Designing a minibinder for a bacterial S4 domain protein

An arginine, with its long stalk and positively charged tip, sits beside a patch of hydrophobic strand residues on our target, an RNA-binding S4 domain-containing protein from Alphaproteobacteria. The starting binder has 66 residues and meets this surface with two helices joined by a loop.

Target sequence: MRIDRFLFFIRLVKSRTLAQGIVAEGRIRIDGRRAAKPSEEVREGSVIALPLRGEVRVIRVLTLPKRRGPPAEARAHYDEIPANVSQENGGD

Starting binder: QSARFRAAMTVAGIFLDFIEDLSKRQLRQLARFLRSMIRRARKSGRRSYARRFTRMYRRFLREYNQ

Predicted complex (target, then binder):
Amino acid sequence: MRIDRFLFFIRLVKSRTLAQGIVAEGRIRIDGRRAAKPSEEVREGSVIALPLRGEVRVIRVLTLPKRRGPPAEARAHYDEIPANVSQENGGD
Amino acid sequence: QSARFRAAMTVAGIFLDFIEDLSKRQLRQLARFLRSMIRRARKSGRRSYARRFTRMYRRFLREYNQ
């Protein structure tokens, strides 16, 4: 599935035009490699990192959406990885 | 436990690659996370991981201070 369509379908980006622009800026990584074009492929298990609204989002693709669905459906397609992922398990 | 250190290193590396785009909150979280991982690796006797996390933290400081 194209990265630009994926980002739009999961509601991380409000329009396909904006998704294409973010990819074109060269600031998105898929599995550690820079995405060079909006048509770059995303697969189940892909790890996507991108800057959005003053923060960096890191997500793992769970399933590929077939449409831009409502927010709950969109959120079910990925997990988010926070910067301090290991520290919130409550261990000392 | 090695799996936790390897996973933590991968995640920290991703955020370090984007250091210029991190918010102030994310910068603080990453700094605390790296220092915590150094401490935990040393406490667990995992000196190789402690050195690798230390190198990541030095990279963070160098790039943050630009």
């Amino acid at each position: 599935m194209r990265i630009d369509r994926f980002l739009f379908f999961i509601r991380l980006v409000k329009s396909r035009t904006l998704a294409q622009g973010i990819v074109a800026e060269g600031r998105i990584r898929i599995d550690g490699r820079r995405a060079a074009k909006p048509s770059e492929e995303v697969r189940e298990g892909s790890v996507i990192a991108l800057p959005l609204r003053g923060e960096v989002r890191v997500i793992r693709v769970l399933t590929l959406p077939k449409r831009r669905g409502p927010p709950a459906e969109a959120r079910a397609h990925y997990d988010e990885i926070p910067a301090n992922v290991s520290q919130e398990n409550g261990g000392d | 436990q090695s799996a936790r250190f390897r996973a933590a290193m991968t995640v920290a590396g991703i955020f370090l690659d984007f250091i210029e785009d991190l918010s102030k909150r994310q910068l603080r979280q990453l700094a605390r996370f790296l220092r915590s991982m150094i401490r935990r690796a040393r406490k667990s006797g995992r000196r190789s991981y402690a050195r690798r996390f230390t190198r990541m933290y030095r990279r963070f400081l160098r790039e943050y201070n630009q």

On the binder's first helix, D21 pairs with that arginine, target R27, while I14, F15 and F18 cover the strands around target A49, P51, V56 and V58. The second helix runs past target E55 and along the loop containing N84 and S86.

All structures and effects on binding here are computed predictions, not measurements. Each round mutates the running best, the binder that ranks highest so far.

Round 1. Q: Binder D21 forms a salt bridge with target R27 and touches P51, loop residue L22 leans on target V56, and S36 in the second helix grazes target Q87. What do D21L, L22I and S36D do? A: They rank far lower, and the binder has no reliable placement. Losing the salt bridge may contribute, but the three effects cannot be separated.

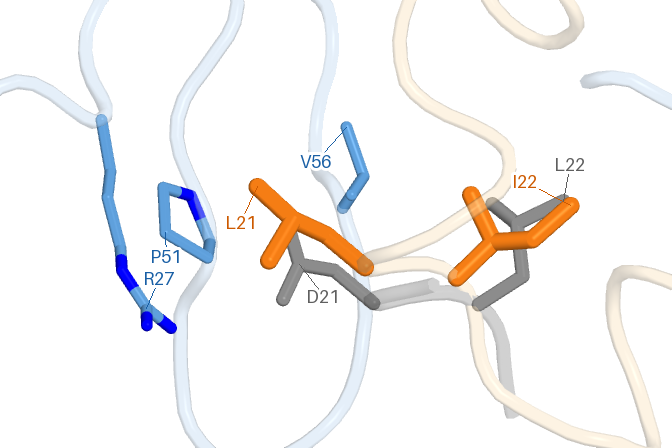
D21L and L22I near target R27, P51 and V56, with old side chains gray, new ones orange and target residues blue. These views use one predicted model apiece and draw its polar contacts as dashes; some don't hold up in repeat predictions, and the text doesn't count them.

Round 2. Q: In the binder's loop, L22 and S23 meet target V56 and E55, while F33 in the second helix lies against target S86 and Q87. How do L22P, S23A and F33V fare? A: The calculation strongly disfavors them and leaves the complex uncertain. Proline may restrict the loop just as valine removes bulk from the helix.

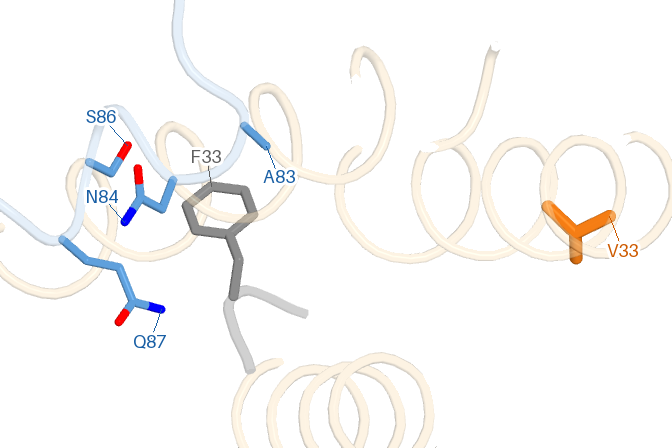
F33V laid onto the earlier design's pose, beside target A83, N84, S86 and Q87.

Round 3. Q: Binder I14 rests on target V58, and Q26 in the second helix touches target E55 and hydrogen bonds to the V56 backbone. What follows from I14L and Q26A? A: Predicted affinity decreases sharply, with no dependable binding geometry. Alanine cannot make glutamine's side-chain hydrogen bond, a plausible cost, though leucine's different branching could also matter.

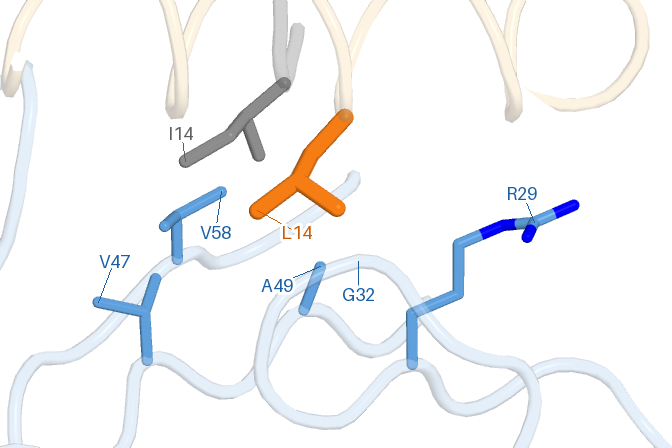
I14L among target V47, A49 and V58.

Round 4. Q: Binder F33 sets its ring against target S86 and Q87. What happens with F33L alone? A: It ranks higher and becomes the running best. Leucine only brushes target A83 and S86, so added contact does not explain the gain. A smaller side chain may let this target loop settle more comfortably.

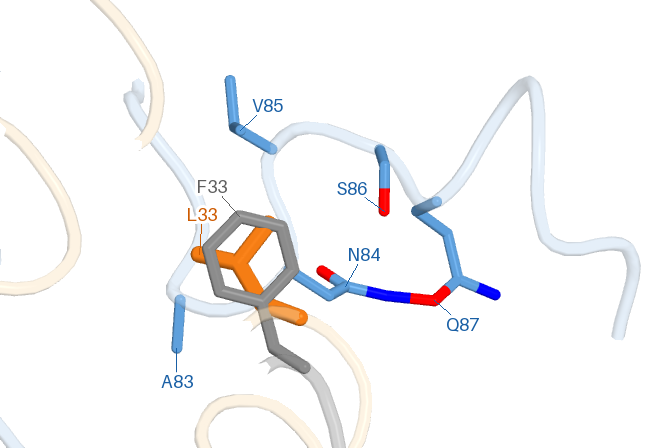
F33L beside the target loop from A83 to Q87.

Round 5. Q: Binder F18 nestles among target R29, A49, L50, P51 and V56, S23 skims target G54 and E55, and Q26 bonds to the target's V56 backbone. What about F18Y, S23T and Q26E? A: The set is predicted to impair binding severely, and no clear arrangement emerges. One suspect is glutamate, which lacks glutamine's hydrogen bond donor and brings negative charge toward target E55.

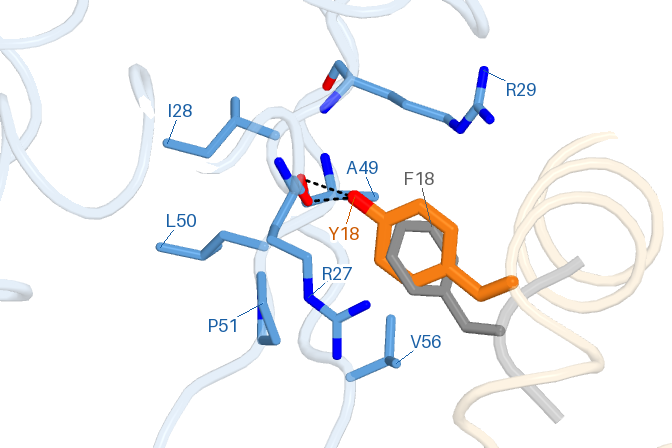
F18Y surrounded by target R27, R29, A49, P51 and V56.

Round 6. Q: Binder D21 pairs with target R27, Q26 holds the target's V56 backbone, and Q29, a turn along the second helix, meets target A83 and N84. How do D21Q, Q26L and Q29Y rank? A: Far lower, without a trustworthy model of the complex. Giving up a salt bridge and a backbone hydrogen bond together may be too costly.

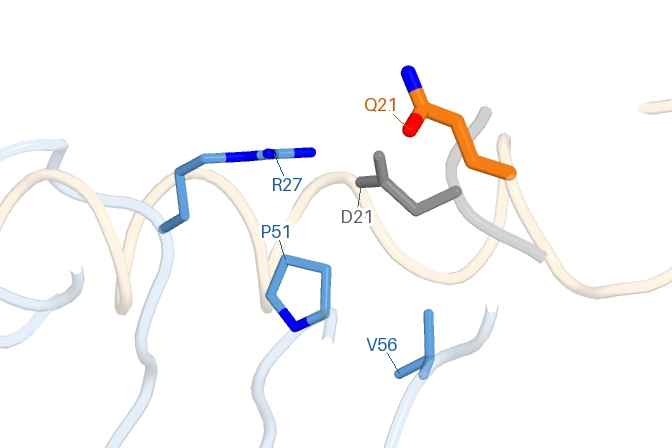
D21Q laid onto the earlier design's pose, near target R27, P51 and V56.

Round 7. Q: Binder F15 spans target V56 and V58 on a strand and P82 and A83 on the loop. What does adding a hydroxyl through F15Y do? A: It is predicted to be very harmful. Tyrosine keeps only glancing contact with target V58 and P82, and binder Q29 loses target A83 and N84. In this design, the hydroxyl seems to disturb the fit without finding a partner.

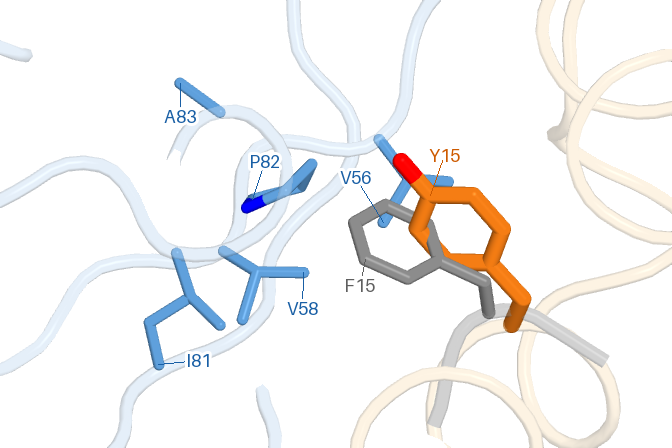
F15Y with target V56, V58, I81, P82 and A83.

Round 8. Q: In the running best, R25 on the binder's second helix forms a salt bridge with target E55. What is the effect of R25H? A: Predicted affinity decreases. Histidine makes no lasting target contact, probably because it is shorter and mostly neutral, a poor substitute for arginine opposite a carboxylate.

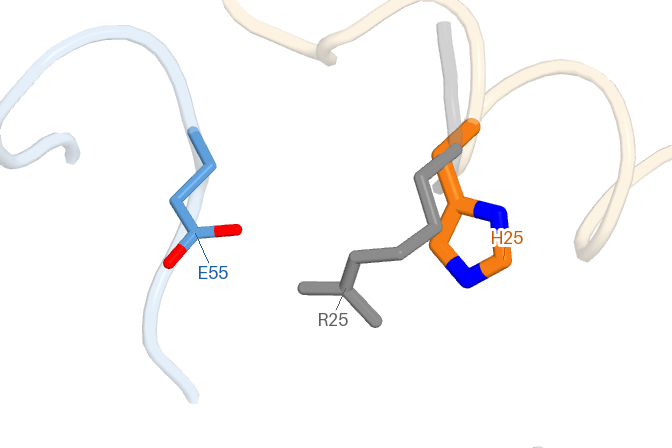
R25H opposite target E55.

Round 9. Q: On the binder's first helix, A7 has no stable target contact, while D21 pairs with target R27 and touches P51. Where do A7R and D21F lead? A: The calculation favors them, and both are carried forward. Binder R7 finds no consistent partner, while F21 lies against target R27 and P51, and binder F18 loses target L50. A ring against arginine and proline may more than replace the salt bridge, though neither mutation is tested alone.

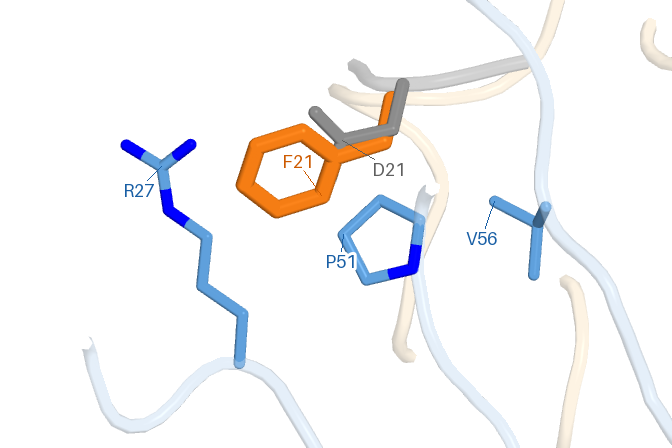
D21F beside target R27, P51 and V56.

Round 10. Q: Binder F18 contacts target R29, A49, P51 and V56, whereas E20 in the first helix and K43 in the second have no regular target partners. What do F18Y, E20P and K43R bring? A: They are predicted to improve binding, and all join the running best. Binder Y18 keeps the ring's contacts, adds target R27, and hydrogen bonds to the backbone of R27, R29 and A49. Binder P20 and R43 engage nothing consistently, so the hydroxyl is the likeliest contributor, although it is not isolated. Round 5 may have suffered from its other mutations or its different background.

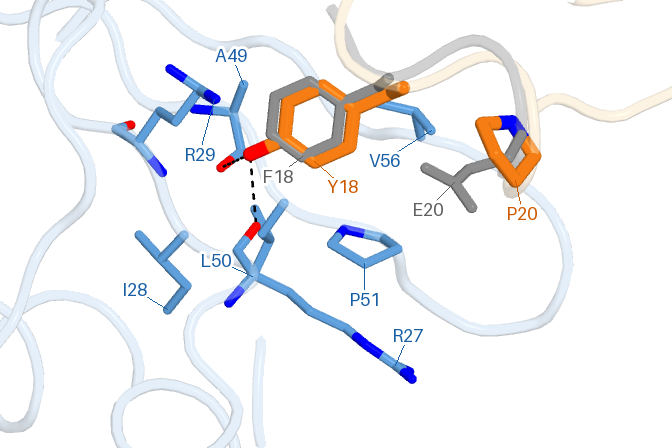
F18Y and E20P with target R27, R29, A49, P51 and V56.

Round 11. Q: Binder Y18 now bonds to the target backbone, and F21 covers target R27 and P51. What if Y18E and F21R swap both rings for charges? A: The design ranks far lower. Binder E18 forms a salt bridge with target R29, but binder D17 loses its own, and R21 sits near the like charges of target R29 and R34. Repulsion and lost ring contacts probably outweigh the gains, which include a hydrogen bond from binder S23 to target E55.

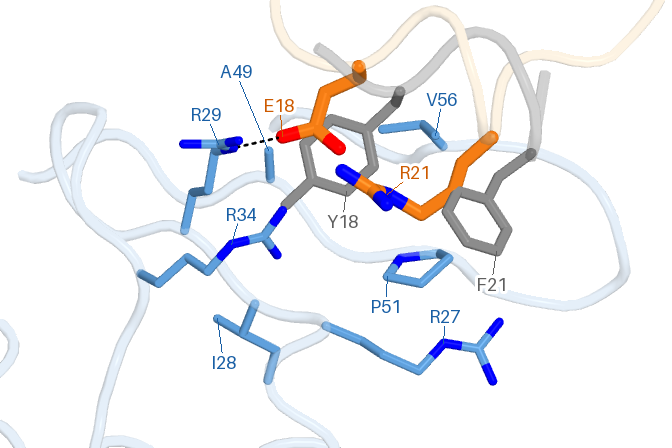
Y18E and F21R near target R27, R29, R34, A49 and P51.

Round 12. Q: Binder I14 touches target V58, Y18 bonds to the target backbone, and F21 rests on target R27 and P51. How do the conservative mutations I14M, Y18F and F21Y fare? A: They are strongly disfavored by the calculation. Binder M14 shifts to target V47, Y21 adds a hydrogen bond to target R27, and F18 stays in its pocket without the backbone bonds. Losing those bonds is a reasonable explanation, as is the shift away from target V58.

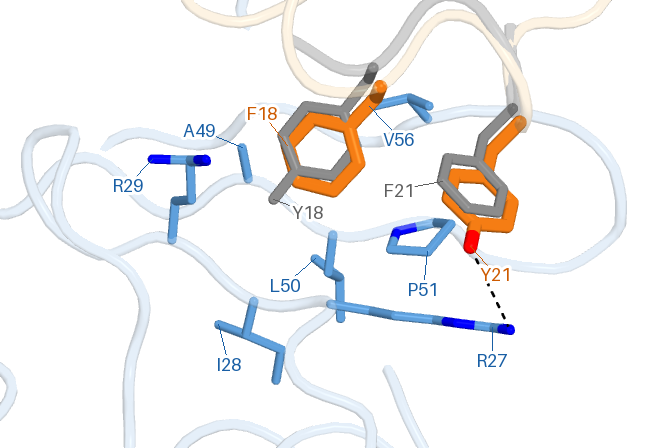
Y18F and F21Y with target R27, R29, A49, L50 and P51.

Round 13. Q: Binder D17 forms a salt bridge with target R29, whose backbone also bonds to binder Y18. What comes of D17Y and Y18I? A: Predicted affinity decreases steeply, and the binder's position becomes uncertain. Neither new side chain can reproduce the polar interaction it replaces, which probably loosens this stretch of helix from the target.

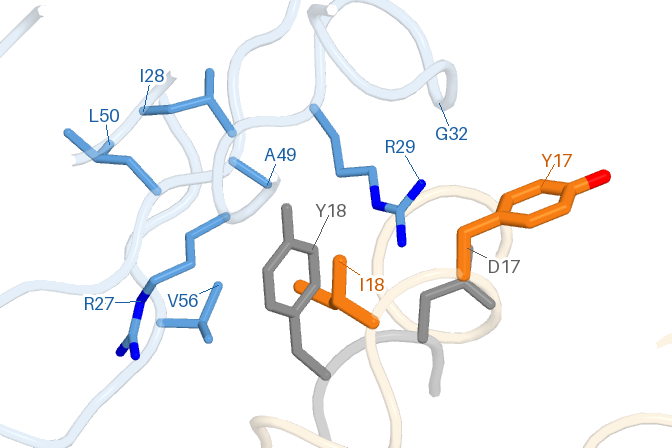
D17Y and Y18I near target R27, R29, A49 and V56.

Round 14. Q: In the running best, binder R7 now reaches target V85, F21 covers target R27 and P51, and Q26 engages target E55 and V56. What about R7H, F21Q and Q26H? A: Together they are predicted to be very harmful, with no convincing docked structure. Altering three separate contact points may be more than the interface tolerates.

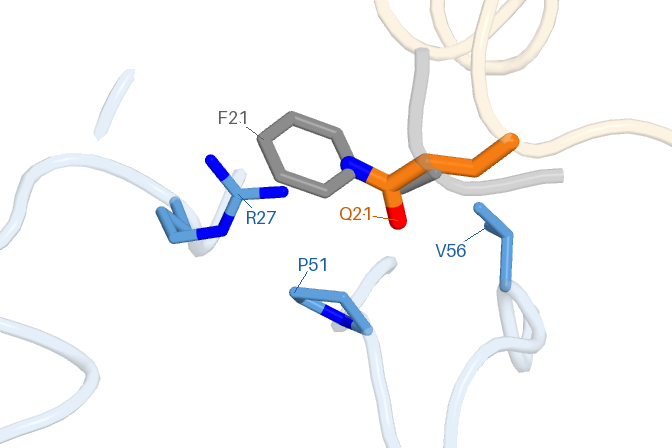
F21Q beside target R27, P51 and V56.

Round 15. Q: Binder F15 bridges target V56, V58, P82 and A83, while S23 lightly meets target G54 and E55. What happens when F15A and S23G trim both? A: The design ranks far lower and cannot be placed reliably. Alanine probably leaves a hydrophobic gap, and glycine may make the binder's loop floppier.

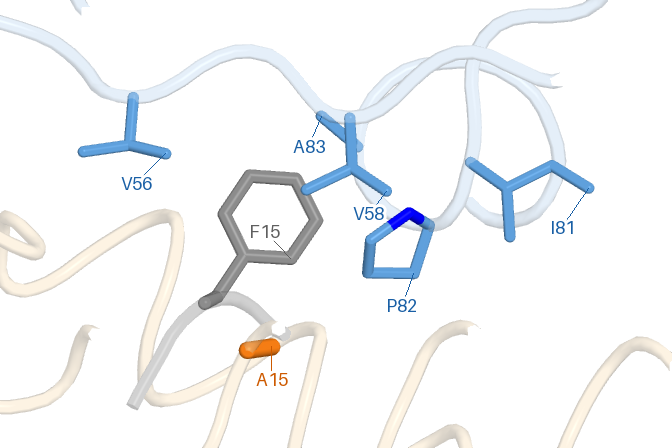
F15A among target V56, V58, P82 and A83.

Round 16. Q: Binder M9, in the first helix, has no persistent target contact, F15 lies between the target's strand and loop, and L33 touches target S86. How do M9A, F15Y and L33A fare? A: Predicted affinity increases, and all three enter the running best. Binder Y15 contacts target V58, P82 and A83 and hydrogen bonds to the I81 and A83 backbone, while binder A33 meets target N84 and V85. Binder A8 and Y18 gain target V85 and L50 respectively, and binder Q29 loses target N84. Since F15Y alone ranks far lower in round 7, context matters. Perhaps the small A33 lets the target loop move within reach of the hydroxyl, though M9A or the mutations kept since then could also contribute.

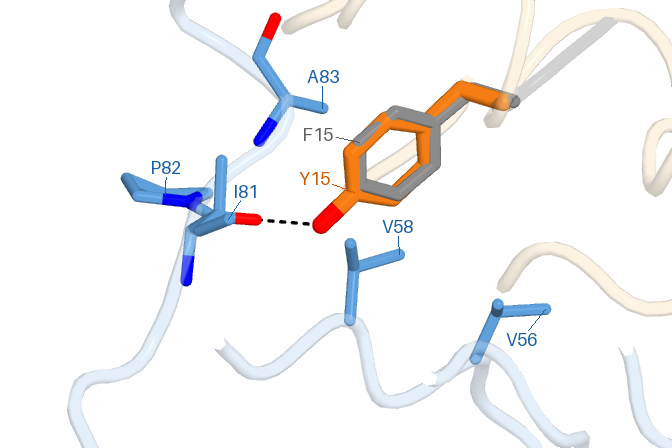
F15Y beside target V56, V58, I81, P82 and A83.

Round 17. Q: Binder Y15 and Y18 both bond to the target backbone, and M37 in the second helix touches target S86. What do Y15H, Y18W and M37H do? A: They are predicted to impair binding greatly, leaving the interface unresolved. Histidine is shorter than tyrosine and tryptophan bulkier, so neither is likely to put a polar group where the hydroxyl sits.

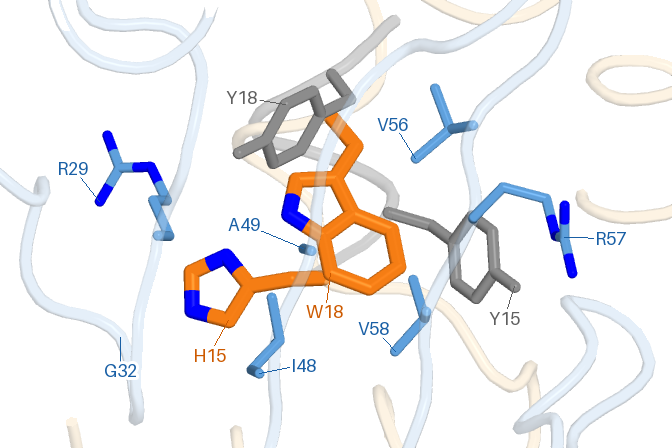
Y18W and Y15H laid onto the earlier design's pose, near target R29, A49, V56 and V58.

Round 18. Q: Binder Q26 touches target E55 and bonds to the V56 backbone, while binder Q29 rests on target A83. How do the larger rings of Q26F and Q29W rank? A: Far lower, with no credible bound arrangement. Phenylalanine cannot supply the hydrogen bond, and both rings may crowd the target.

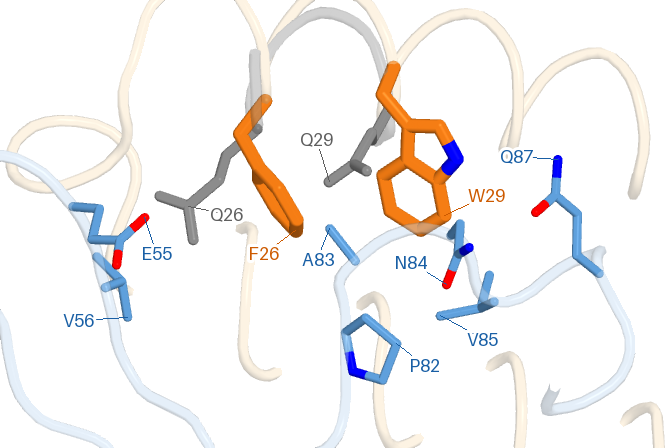
Q26F and Q29W laid onto the earlier design's pose, near target E55, V56, A83 and N84.

Round 19. Q: Binder R40, on the second helix, lies against target S86 and hydrogen bonds to its backbone. What does R40V change? A: It is predicted to be harmless, ranking about the same, and the running best keeps R40. Valine has no sustained target contact, which suggests that this peripheral hydrogen bond adds little.

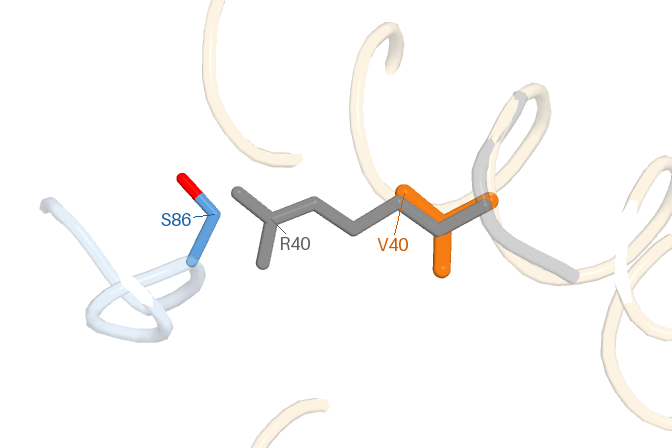
R40V near target S86.

The best design overall comes from round 16 and ranks far higher than the start, with a confidently predicted interface. It carries A7R, M9A, F15Y, F18Y, E20P, D21F, F33A and K43R.

Final binder: QSARFRRAATVAGIYLDYIPFLSKRQLRQLARALRSMIRRARRSGRRSYARRFTRMYRRFLREYNQ

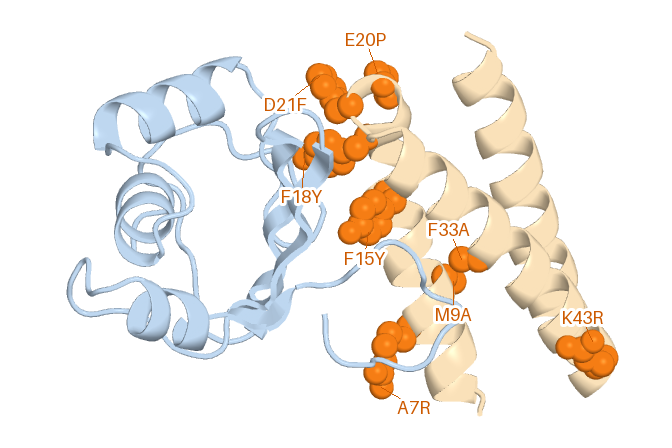
The final complex, with the target pale blue, the binder pale orange and side chains that differ from the start as orange spheres.

So what does this target want? The predictions favor a first helix that lays three rings across its surface. Tyrosines at binder positions 15 and 18 combine hydrophobic contact with hydrogen bonds to the target backbone, and phenylalanine at 21 covers target R27 and P51. Each arrives with other mutations, and Y15 is favored only in a background that includes A9 and A33. Around the rings, the binder keeps hydrophobic V11, I14 and L22, plus acidic D17 opposite target R29.

On the second helix, the predictions favor arginine at 25 for target E55, glutamine at 26 for the target's V56 backbone, and a small residue at 33 beside the target loop. Every design that replaces binder Q26 ranks far lower, although none changes it alone. The calculations argue against designs that trade the three rings for small or charged side chains, place positive charge near target R29 and R34, or put bulky rings at binder positions 26 and 29.